Antibody variants against a toxin from Asticcacaulis

The target, an Asticcacaulis toxin: MAAYKLSVDARNRLAEIYEYTLLNFGERQADAYYLALHETFERLAHSPLMGRTFRAYRRHDHGQYAIFYTPADGEIVIAQIFHHSENIDARLR

The starting antibody Fv: VH: QVQLVQSGAEVKKPGSSVKVSCKASGYTSDRLMIHWVRQAPGQGLEWIGVIISFLDYTAYNQKFKGRATITADKSTSTAYMELSSLRSEDTAVYYCARVKSPENRPATGFAVWGQGTLVTVSS VL: QIQLTQSPSSLSASVGDRVTITCSASSSINLLYWYQQKPGKAPKAWIYKGSNLNSGVPSRFSGSGSGTDYTLTISSLQPEDFATYYCQQVQSYPFTFGGGTKVEIK

Folding the sequences together gives this model.
């Protein structure tokens, strides 16, 4: 089913993104954006070297969000998701 | 029309736990997304946390992390909020609430509320 | 977390008066909501995204502001407007409420 895992931080951010989108744009948009992010995670799992390197992570952008992940045997870990407006250098561990 | 119906009032002793239920009922929707808010007598509103059951996700106000547990039963469209290690300052009306999003428009806030559950913590 | 400070905490006014309630956020937000609550009742969603009236809210109510400073105004106070008003930010978890403003009719 899924070829990736979400870290606790990434899962939390995904839910926050969902509710933010719901509150700004409505339920249909929130559902669509949630599904599109998971489709992106699936593409990253299929092609783990697709993102550019950033510290110990790889980075792939989806719309206004930067997805940080680590390649791993058999599966990737989505480590964090930040909005482009955030101070990523200060917040990414 | 979605309605939220909560369990009845409870009287508890300090150190015990309480579990409040919130049943979502109405003509549609199996999308269980429930916020919990409390209000101590004569006081303001305080957000406890949220369950978004179809995302398998819960979040808590850090004030309640470690004491609050929010769960859901999708088959009955019911959410639960359990608060442990009760203290007298936990005496409050506990509400469940749901965000309502008109078709393709921004959500209008917590637009559907349960009737509230009074939890009294006294020795 | 984002703190909301409401002012005043209470006020008394006569029917027909213009009433203004303020809500200040500790950081800039754009998802600020207002609720009306009458004694013994759950809050009612009143104004969303700072300035948009919910369905059924009388036109004498208005919301304004942006960033950190938001205002709820009742242009001509009516007896049914006796209630406590709360602002709420839903910008980020934890969601937080202002301390409330109790509006009493003289």
């Amino acid at each position: 089913m899924a070829a990736y895992k979400l870290s606790v931080d990434a899962r939390n951010r995904l839910a926050e993104i969902y509710e933010y989108t719901l509150l700004n744009f409505g339920e249909r948009q929130a559902d669509a954006y949630y599904l599109a992010l998971h489709e992106t995670f699936e593409r990253l799992a299929h092609s783990p070297l697709m993102g550019r390197t950033f510290r110990a992570y790889r980075r792939h952008d989806h719309g206004q969000y930067a997805i940080f992940y680590t390649p791993a045997d058999g599966e990737i870990v989505i480590a964090q998701i930040f909005h482009h407006s955030e101070n990523i250098d200060a917040r990414l561990r | 029309q979605v309605q939220l119906v909560q369990s009845g009032a409870e009287v508890k002793k300090p150190g015990s736990s309480v579990k409040v239920s919130c049943k979502a009922s109405g003509y549609t929707s199996d999308r269980l997304m429930i916020h919990w808010v409390r209000q101590a007598p004569g006081q303001g509103l305080e957000w406890i946390g949220v369950i978004i059951s179809f995302l398998d996700y819960t979040a808590y106000n850090q004030k309640f992390k470690g004491r609050a547990t929010i769960t859901a039963d999708k088959s009955t469209s019911t959410a639960y909020m359990e608060l442990s290690s009760l203290r007298s300052e936990d005496t409050a009306v506990y509400y469940c609430a749901r965000v309502k999003s008109p078709e393709n428009r921004p959500a209008t806030g917590f637009a559907v509320w349960g009737q509230g559950t009074l939890v009294t913590v006294s020795s | 977390q984002i703190q909301l400070t409401q002012s005043p905490s209470s006020l008394s006014a006569s029917v027909g008066d213009r009433v203004t309630i303020t809500c200040s956020a500790s950081s800039s937000i754009n998802l600020l909501y207002w609720y009306q609550q009458k004694p013994g009742k759950a809050p009612k969603a009143w104004i969303y995204k700072g300035s948009n009236l919910n369905s059924g809210v009388p036109s004498r109510f208005s919301g304004s502001g942006s960033g950190t400073d938001y205002t709820l105004t009742i242009s001509s106070l009516q007896p049914e407007d006796f209630a406590t008003y709360y602002c709420q930010q839903v910008q980020s978890y934890p969601f937080t409420f202002g301390g409330g403003t109790k509006v009493e009719i003289k």

The site is mostly helical. Its nonpolar side chains, including A15, Y18, L22, L23 and Y34, lie among the charged E19, E27, R28 and D31. Target residues have no prefix; antibody residues carry H: or L: for the heavy or light chain and are numbered sequentially along each. All structures and changes in binding described here are predicted, not measured.

1. H:P106→Q replaces a CDR-H3 proline that rests against N24. Predicted binding is about the same, and the starting design remains the running best. Glutamine also lies against N24, so this contact apparently does not need the proline ring.

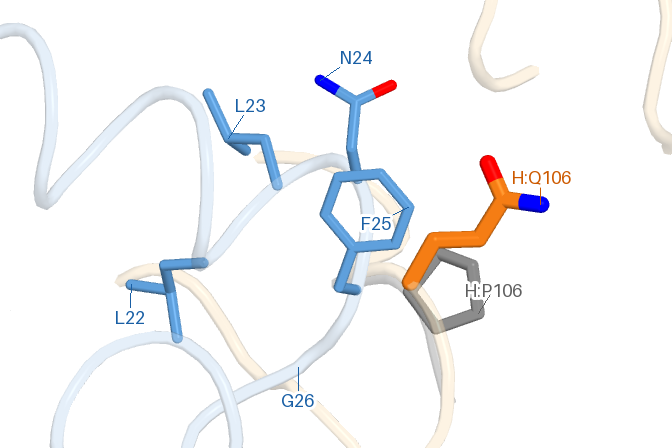
H:P106→Q beside L22 through G26, with the old side chain gray, the new one orange and target residues blue. Each close-up shows one of several predicted models, with close polar atoms joined by dashes; the text counts only contacts that most of the models share.

2. H:R31→T removes a CDR-H1 arginine that hydrogen-bonds to Y18 and forms salt bridges with E27 and D31. The candidate comes out level in the prediction and is set aside. Threonine only grazes E27. The lost charge pairs may contribute little once the cost of displacing water is paid.

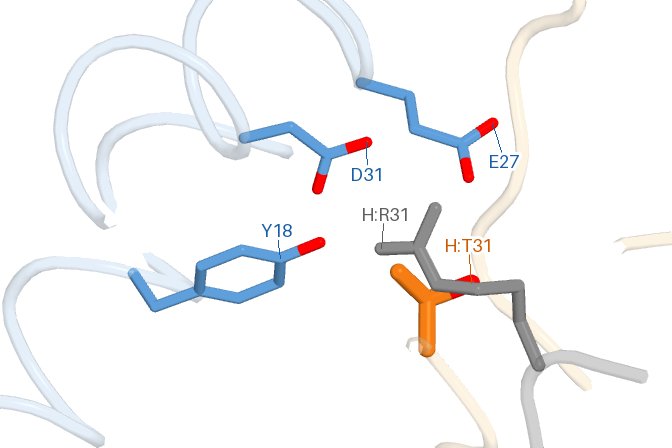
H:R31→T with Y18, E27 and D31.

3. H:R105→Y alters a CDR-H3 residue that brushes F25 and G26. Predicted affinity holds steady, and arginine stays. Tyrosine makes a backbone hydrogen bond with G26 and H:S101 meets L22, but the salt bridge from H:E103 to R28 is lost, perhaps cancelling these gains.

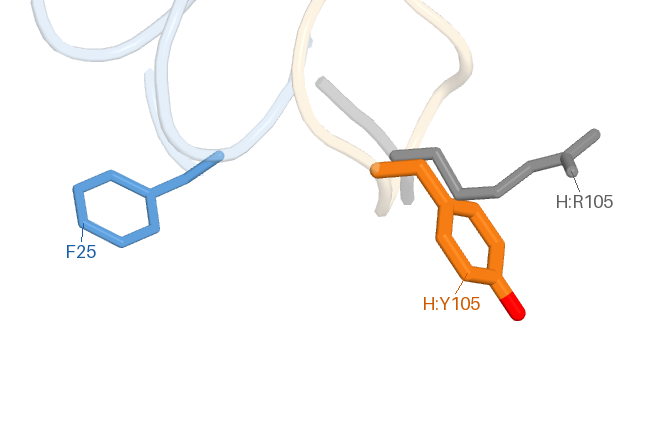
H:R105→Y beside F25.

4. H:N104→W puts a large ring where a CDR-H3 asparagine lightly contacts F25 and R28. The prediction hardly moves, so the change is dropped. Tryptophan lies against R28 and H:S101 reaches L22; the added contacts alone do not explain the level result.

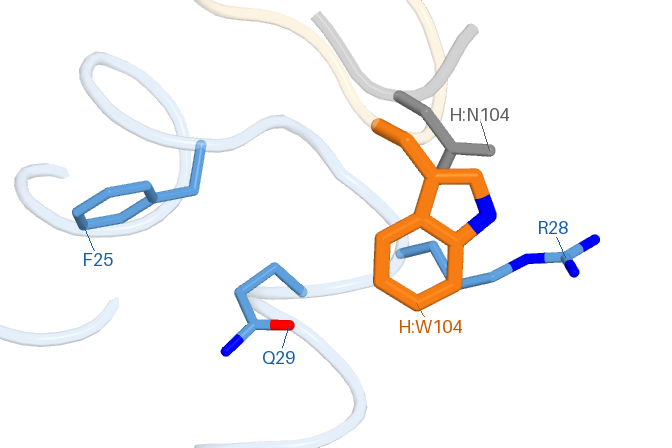
H:N104→W with F25, R28 and Q29.

5. H:V99→L lengthens a CDR-H3 side chain seated against L22 and L23. Predicted binding is essentially unchanged, and valine stays. Leucine keeps both partners, while the backbone hydrogen bond of H:A107 moves from L23 to L22. R28 trades its salt bridge with H:E103 for a hydrogen bond with H:N104, and L:F95 leaves E19. The extra bulk seems merely to rearrange the interface.

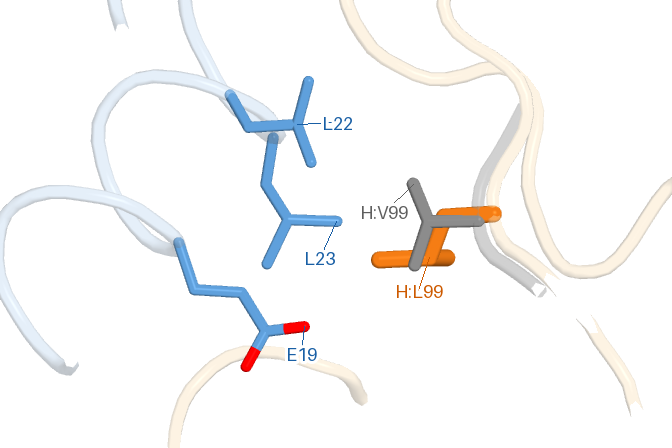
H:V99→L with E19, L22 and L23.

6. H:P106→Y exchanges the proline against N24 for an aromatic residue. This candidate is neither ahead nor behind in the prediction and is not kept. Tyrosine gives up N24 and skims F25 and G26, suggesting that the original contact carries little weight.

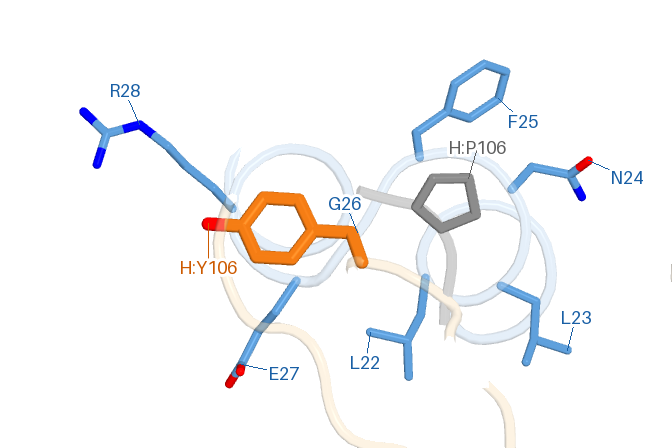
H:P106→Y beside L22 through R28.

7. H:L55→W/H:A107→Y enlarges two residues. The CDR-H2 leucine lies against Y18 and Y34, while the CDR-H3 alanine touches L23 and shares a backbone hydrogen bond with it. Predicted binding is weaker, and the pair is discarded. The model cannot place the antibody reliably, so the new contacts are unknown. Crowding is plausible, but neither ring can be blamed individually.

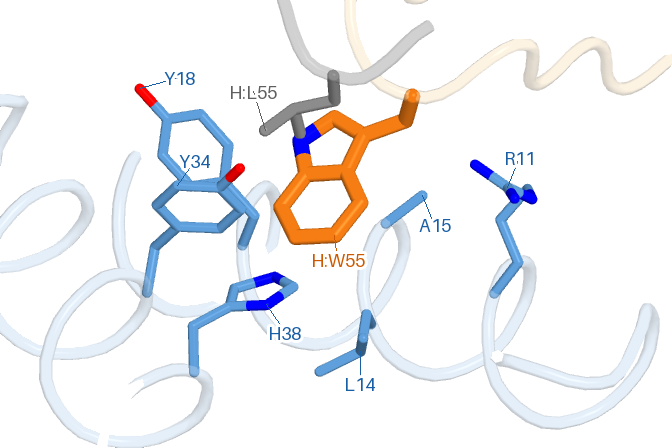
H:L55→W with R11, L14, A15, Y18, Y34 and H38 of the target.

8. L:V90→L extends a CDR-L3 valine that contacts L23. Predicted affinity increases, and this candidate becomes the running best. Leucine keeps the same partner, and H:S101 gains contact with L22. That second contact also appears in candidates 3 and 4 without benefit, so a closer nonpolar fit around L23 is the likelier cause.

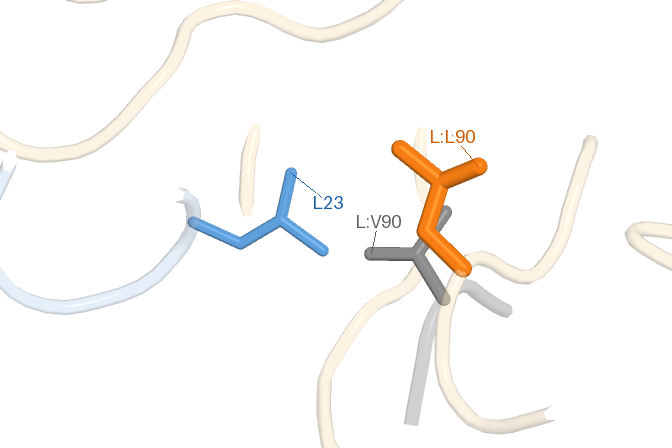
L:V90→L beside L23.

9. H:L55→I moves the branch point of the side chain lying against Y18 and Y34. The candidate comes out ahead in the prediction, and the change is carried forward. Isoleucine contacts L14, A15 and Y34. Nearby, H:M33 meets Y18, and H:F54 settles against Y34 and hydrogen-bonds to it through its backbone. H:Y57 loses its R11 contact and a hydrogen bond to N12, and H:S101 leaves L22. Since the two isomers match in size, shape probably accounts for the gain by seating CDR-H2 better.

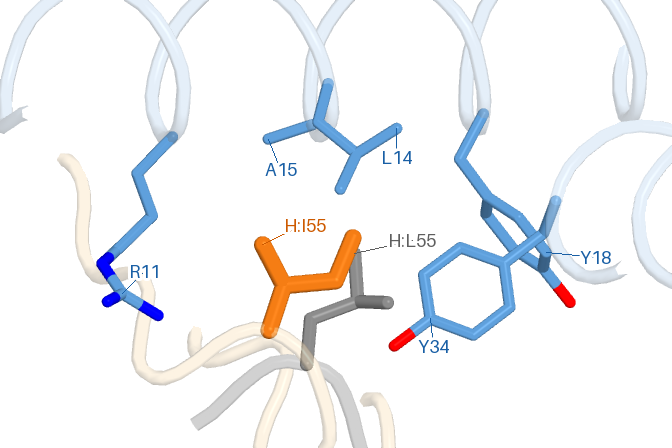
H:L55→I with R11, L14, A15, Y18 and Y34.

10. H:E103→R/L:L31→N reverses the charge paired with R28 and makes a CDR-L1 contact with L23 polar. Predicted affinity is little altered, and neither change is kept. Arginine finds no stable partner and asparagine just reaches N24. A hydrogen bond from L:K49 to N24 and contact between H:I55 and Y18 may offset the losses.

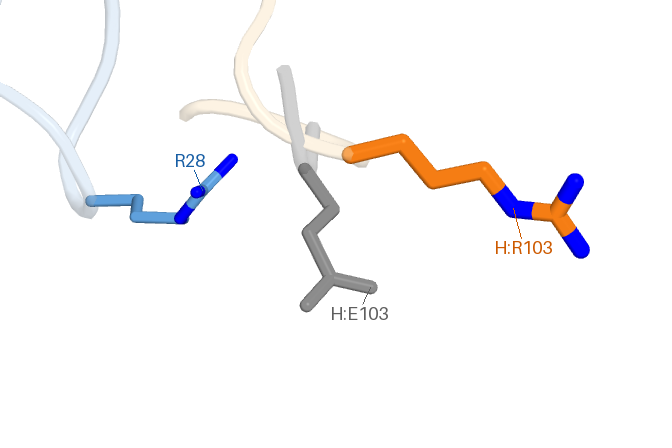
H:E103→R beside R28.

11. H:R105→V shortens the arginine at the fringe of F25 and G26. In the prediction it ties with the running best, which stands. Valine makes the same faint contacts, suggesting that neither length nor charge matters much here.

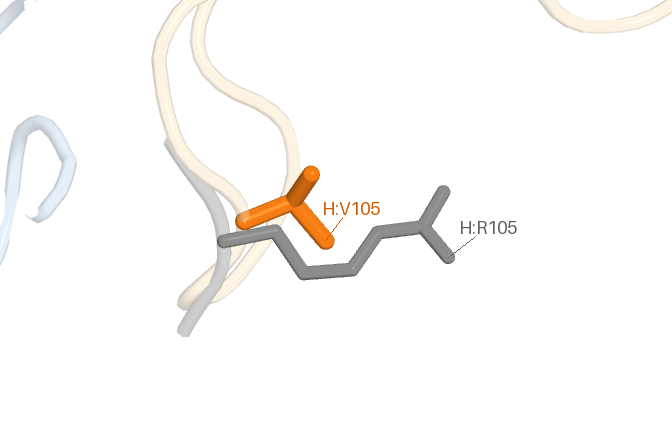
H:R105→V, with no target residue near enough to draw.

12. L:N30→S/L:S92→T changes residues in CDR-L1 and CDR-L3 that have no lasting contact with the target. Predicted binding stays much as it is, and both are left out. H:I52 gains contact with A15, but the new residues remain unengaged, which probably explains the indifference.

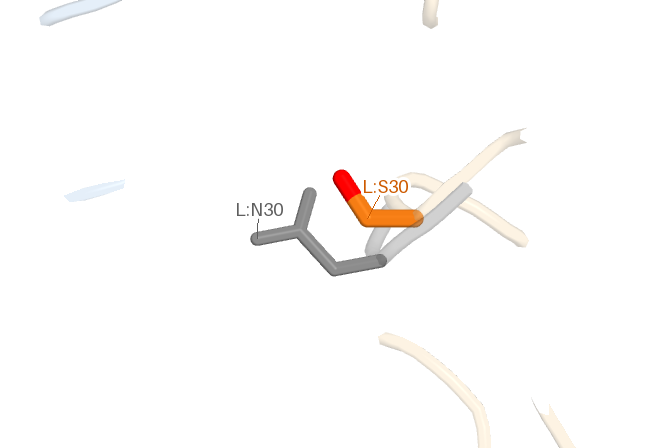
L:N30→S, with no target residue within drawing range.

13. H:I52→A trims a CDR-H2 isoleucine that only just reaches A15 and E19. Predicted affinity decreases, so isoleucine is retained. Alanine loses steady contact with the target. Although H:R31 now leans on Y18, H:M33 parts from L22 and the salt bridge from H:E103 to R28 breaks. Bulk at this position may support the surrounding interface.

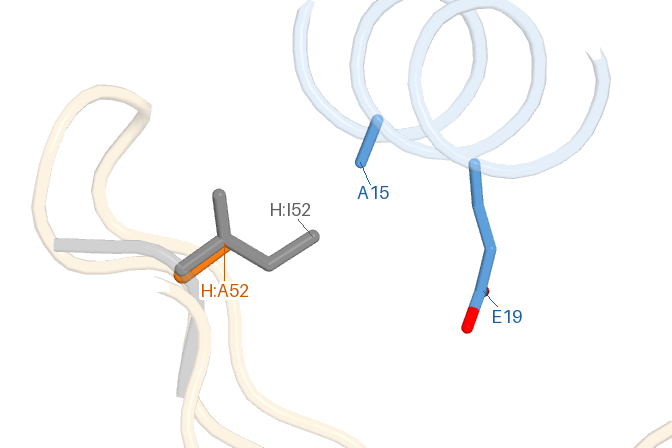
H:I52→A with A15 and E19.

14. L:F95→Y adds a hydroxyl to a CDR-L3 ring that rests on E19. The predicted result is a draw, and phenylalanine stays. Tyrosine hydrogen-bonds to E19, and H:Y27 to E27, while H:R31 loses its salt bridge with D31. These polar exchanges appear to balance.

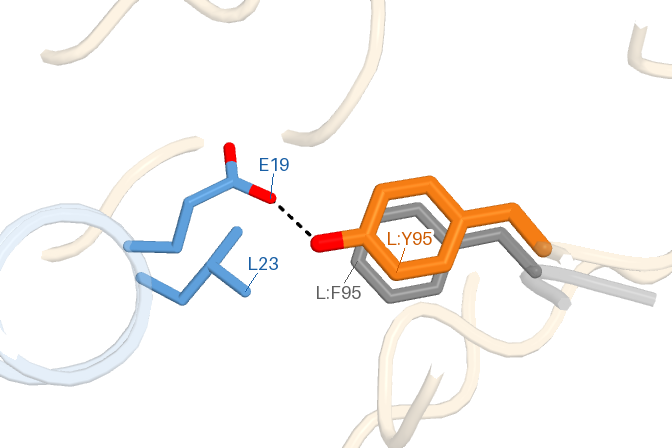
L:F95→Y with E19 and L23.

15. H:I55→Y/L:K49→N replaces the isoleucine against L14, A15 and Y34, along with a CDR-L2 lysine that grazes L23 and N24. Predicted binding is comparable, and the running best stands. Tyrosine keeps the isoleucine's partners and hydrogen-bonds to target H38, and H:I52 meets A15. However, H:F54 loses its backbone bond to Y34 and the asparagine has no steady contact. A ring thus seems tolerable at heavy position 55, at least in this pairing.

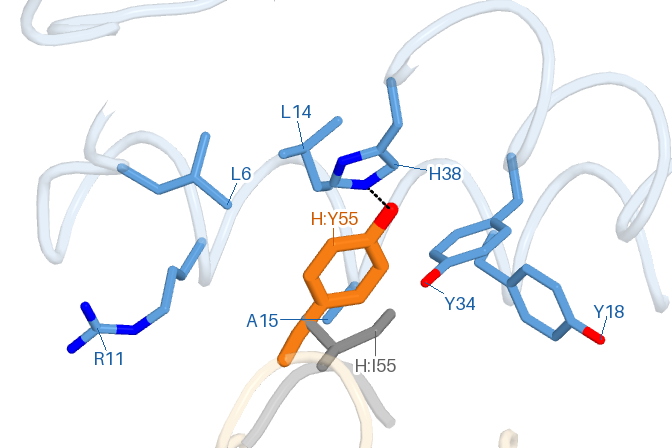
H:I55→Y with target residues including L14, A15, Y18, Y34 and H38.

16. H:I52→M/H:R105→G changes the isoleucine lightly touching A15 and E19 and the arginine skirting F25 and G26. Predicted binding is stronger, and both changes are adopted. Methionine presses against A15 and E19, glycine remains peripheral, and H:A107 gains contact with L22. Methionine's flexible reach plausibly fills a gap, consistent with the setback for alanine. Glycine could also relax CDR-H3, however, and no candidate separates the two effects.

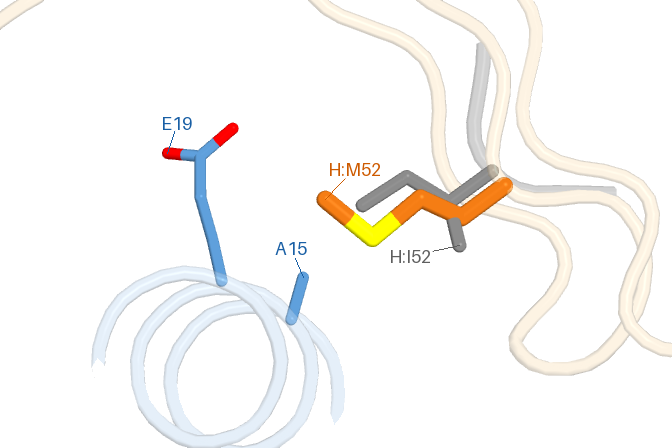
H:I52→M with A15 and E19.

Candidate 16 is the overall best. It carries H:I52→M/H:L55→I/H:R105→G/L:V90→L, comes out far ahead of the start in the prediction, and has a confidently modelled interface.

Its sequence: VH: QVQLVQSGAEVKKPGSSVKVSCKASGYTSDRLMIHWVRQAPGQGLEWIGVIMSFIDYTAYNQKFKGRATITADKSTSTAYMELSSLRSEDTAVYYCARVKSPENGPATGFAVWGQGTLVTVSS VL: QIQLTQSPSSLSASVGDRVTITCSASSSINLLYWYQQKPGKAPKAWIYKGSNLNSGVPSRFSGSGSGTDYTLTISSLQPEDFATYYCQQLQSYPFTFGGGTKVEIK

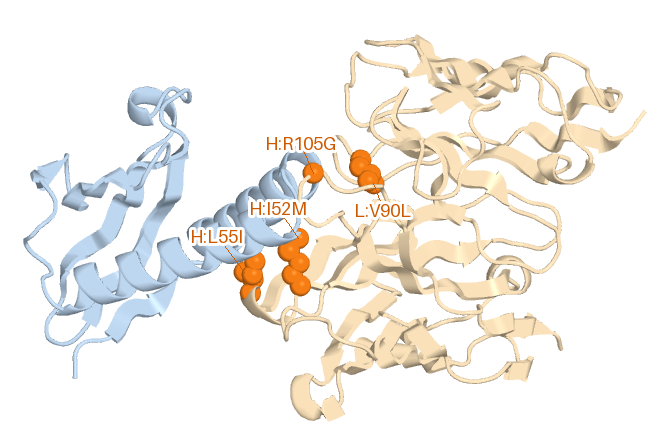
The final complex, with the target pale blue, the antibody pale orange and side chains that differ from the start as orange spheres.

Against this target, the predictions favor well-fitted nonpolar side chains on two patches. Around L14, A15, Y18 and Y34, they favor isoleucine over leucine at heavy position 55, beside the aromatic H:F54 and H:Y57. Heavy position 52 appears to need a sizeable side chain, with methionine favored in combination with H:G105. Around L22 and L23, they favor leucine at light position 90, alongside H:M33, H:V99 and the small H:A107 with its backbone hydrogen bond.

L:Y93 and L:F95 meet E19, and salt bridges join H:R31 to D31, H:R98 to E27 and H:E103 to R28. Even so, exchanging polar contacts or placing rings at heavy positions 104 to 106 brings no predicted gain. The changes to avoid, by these predictions, are shrinking heavy position 52 to alanine and putting large rings at heavy positions 55 and 107 together.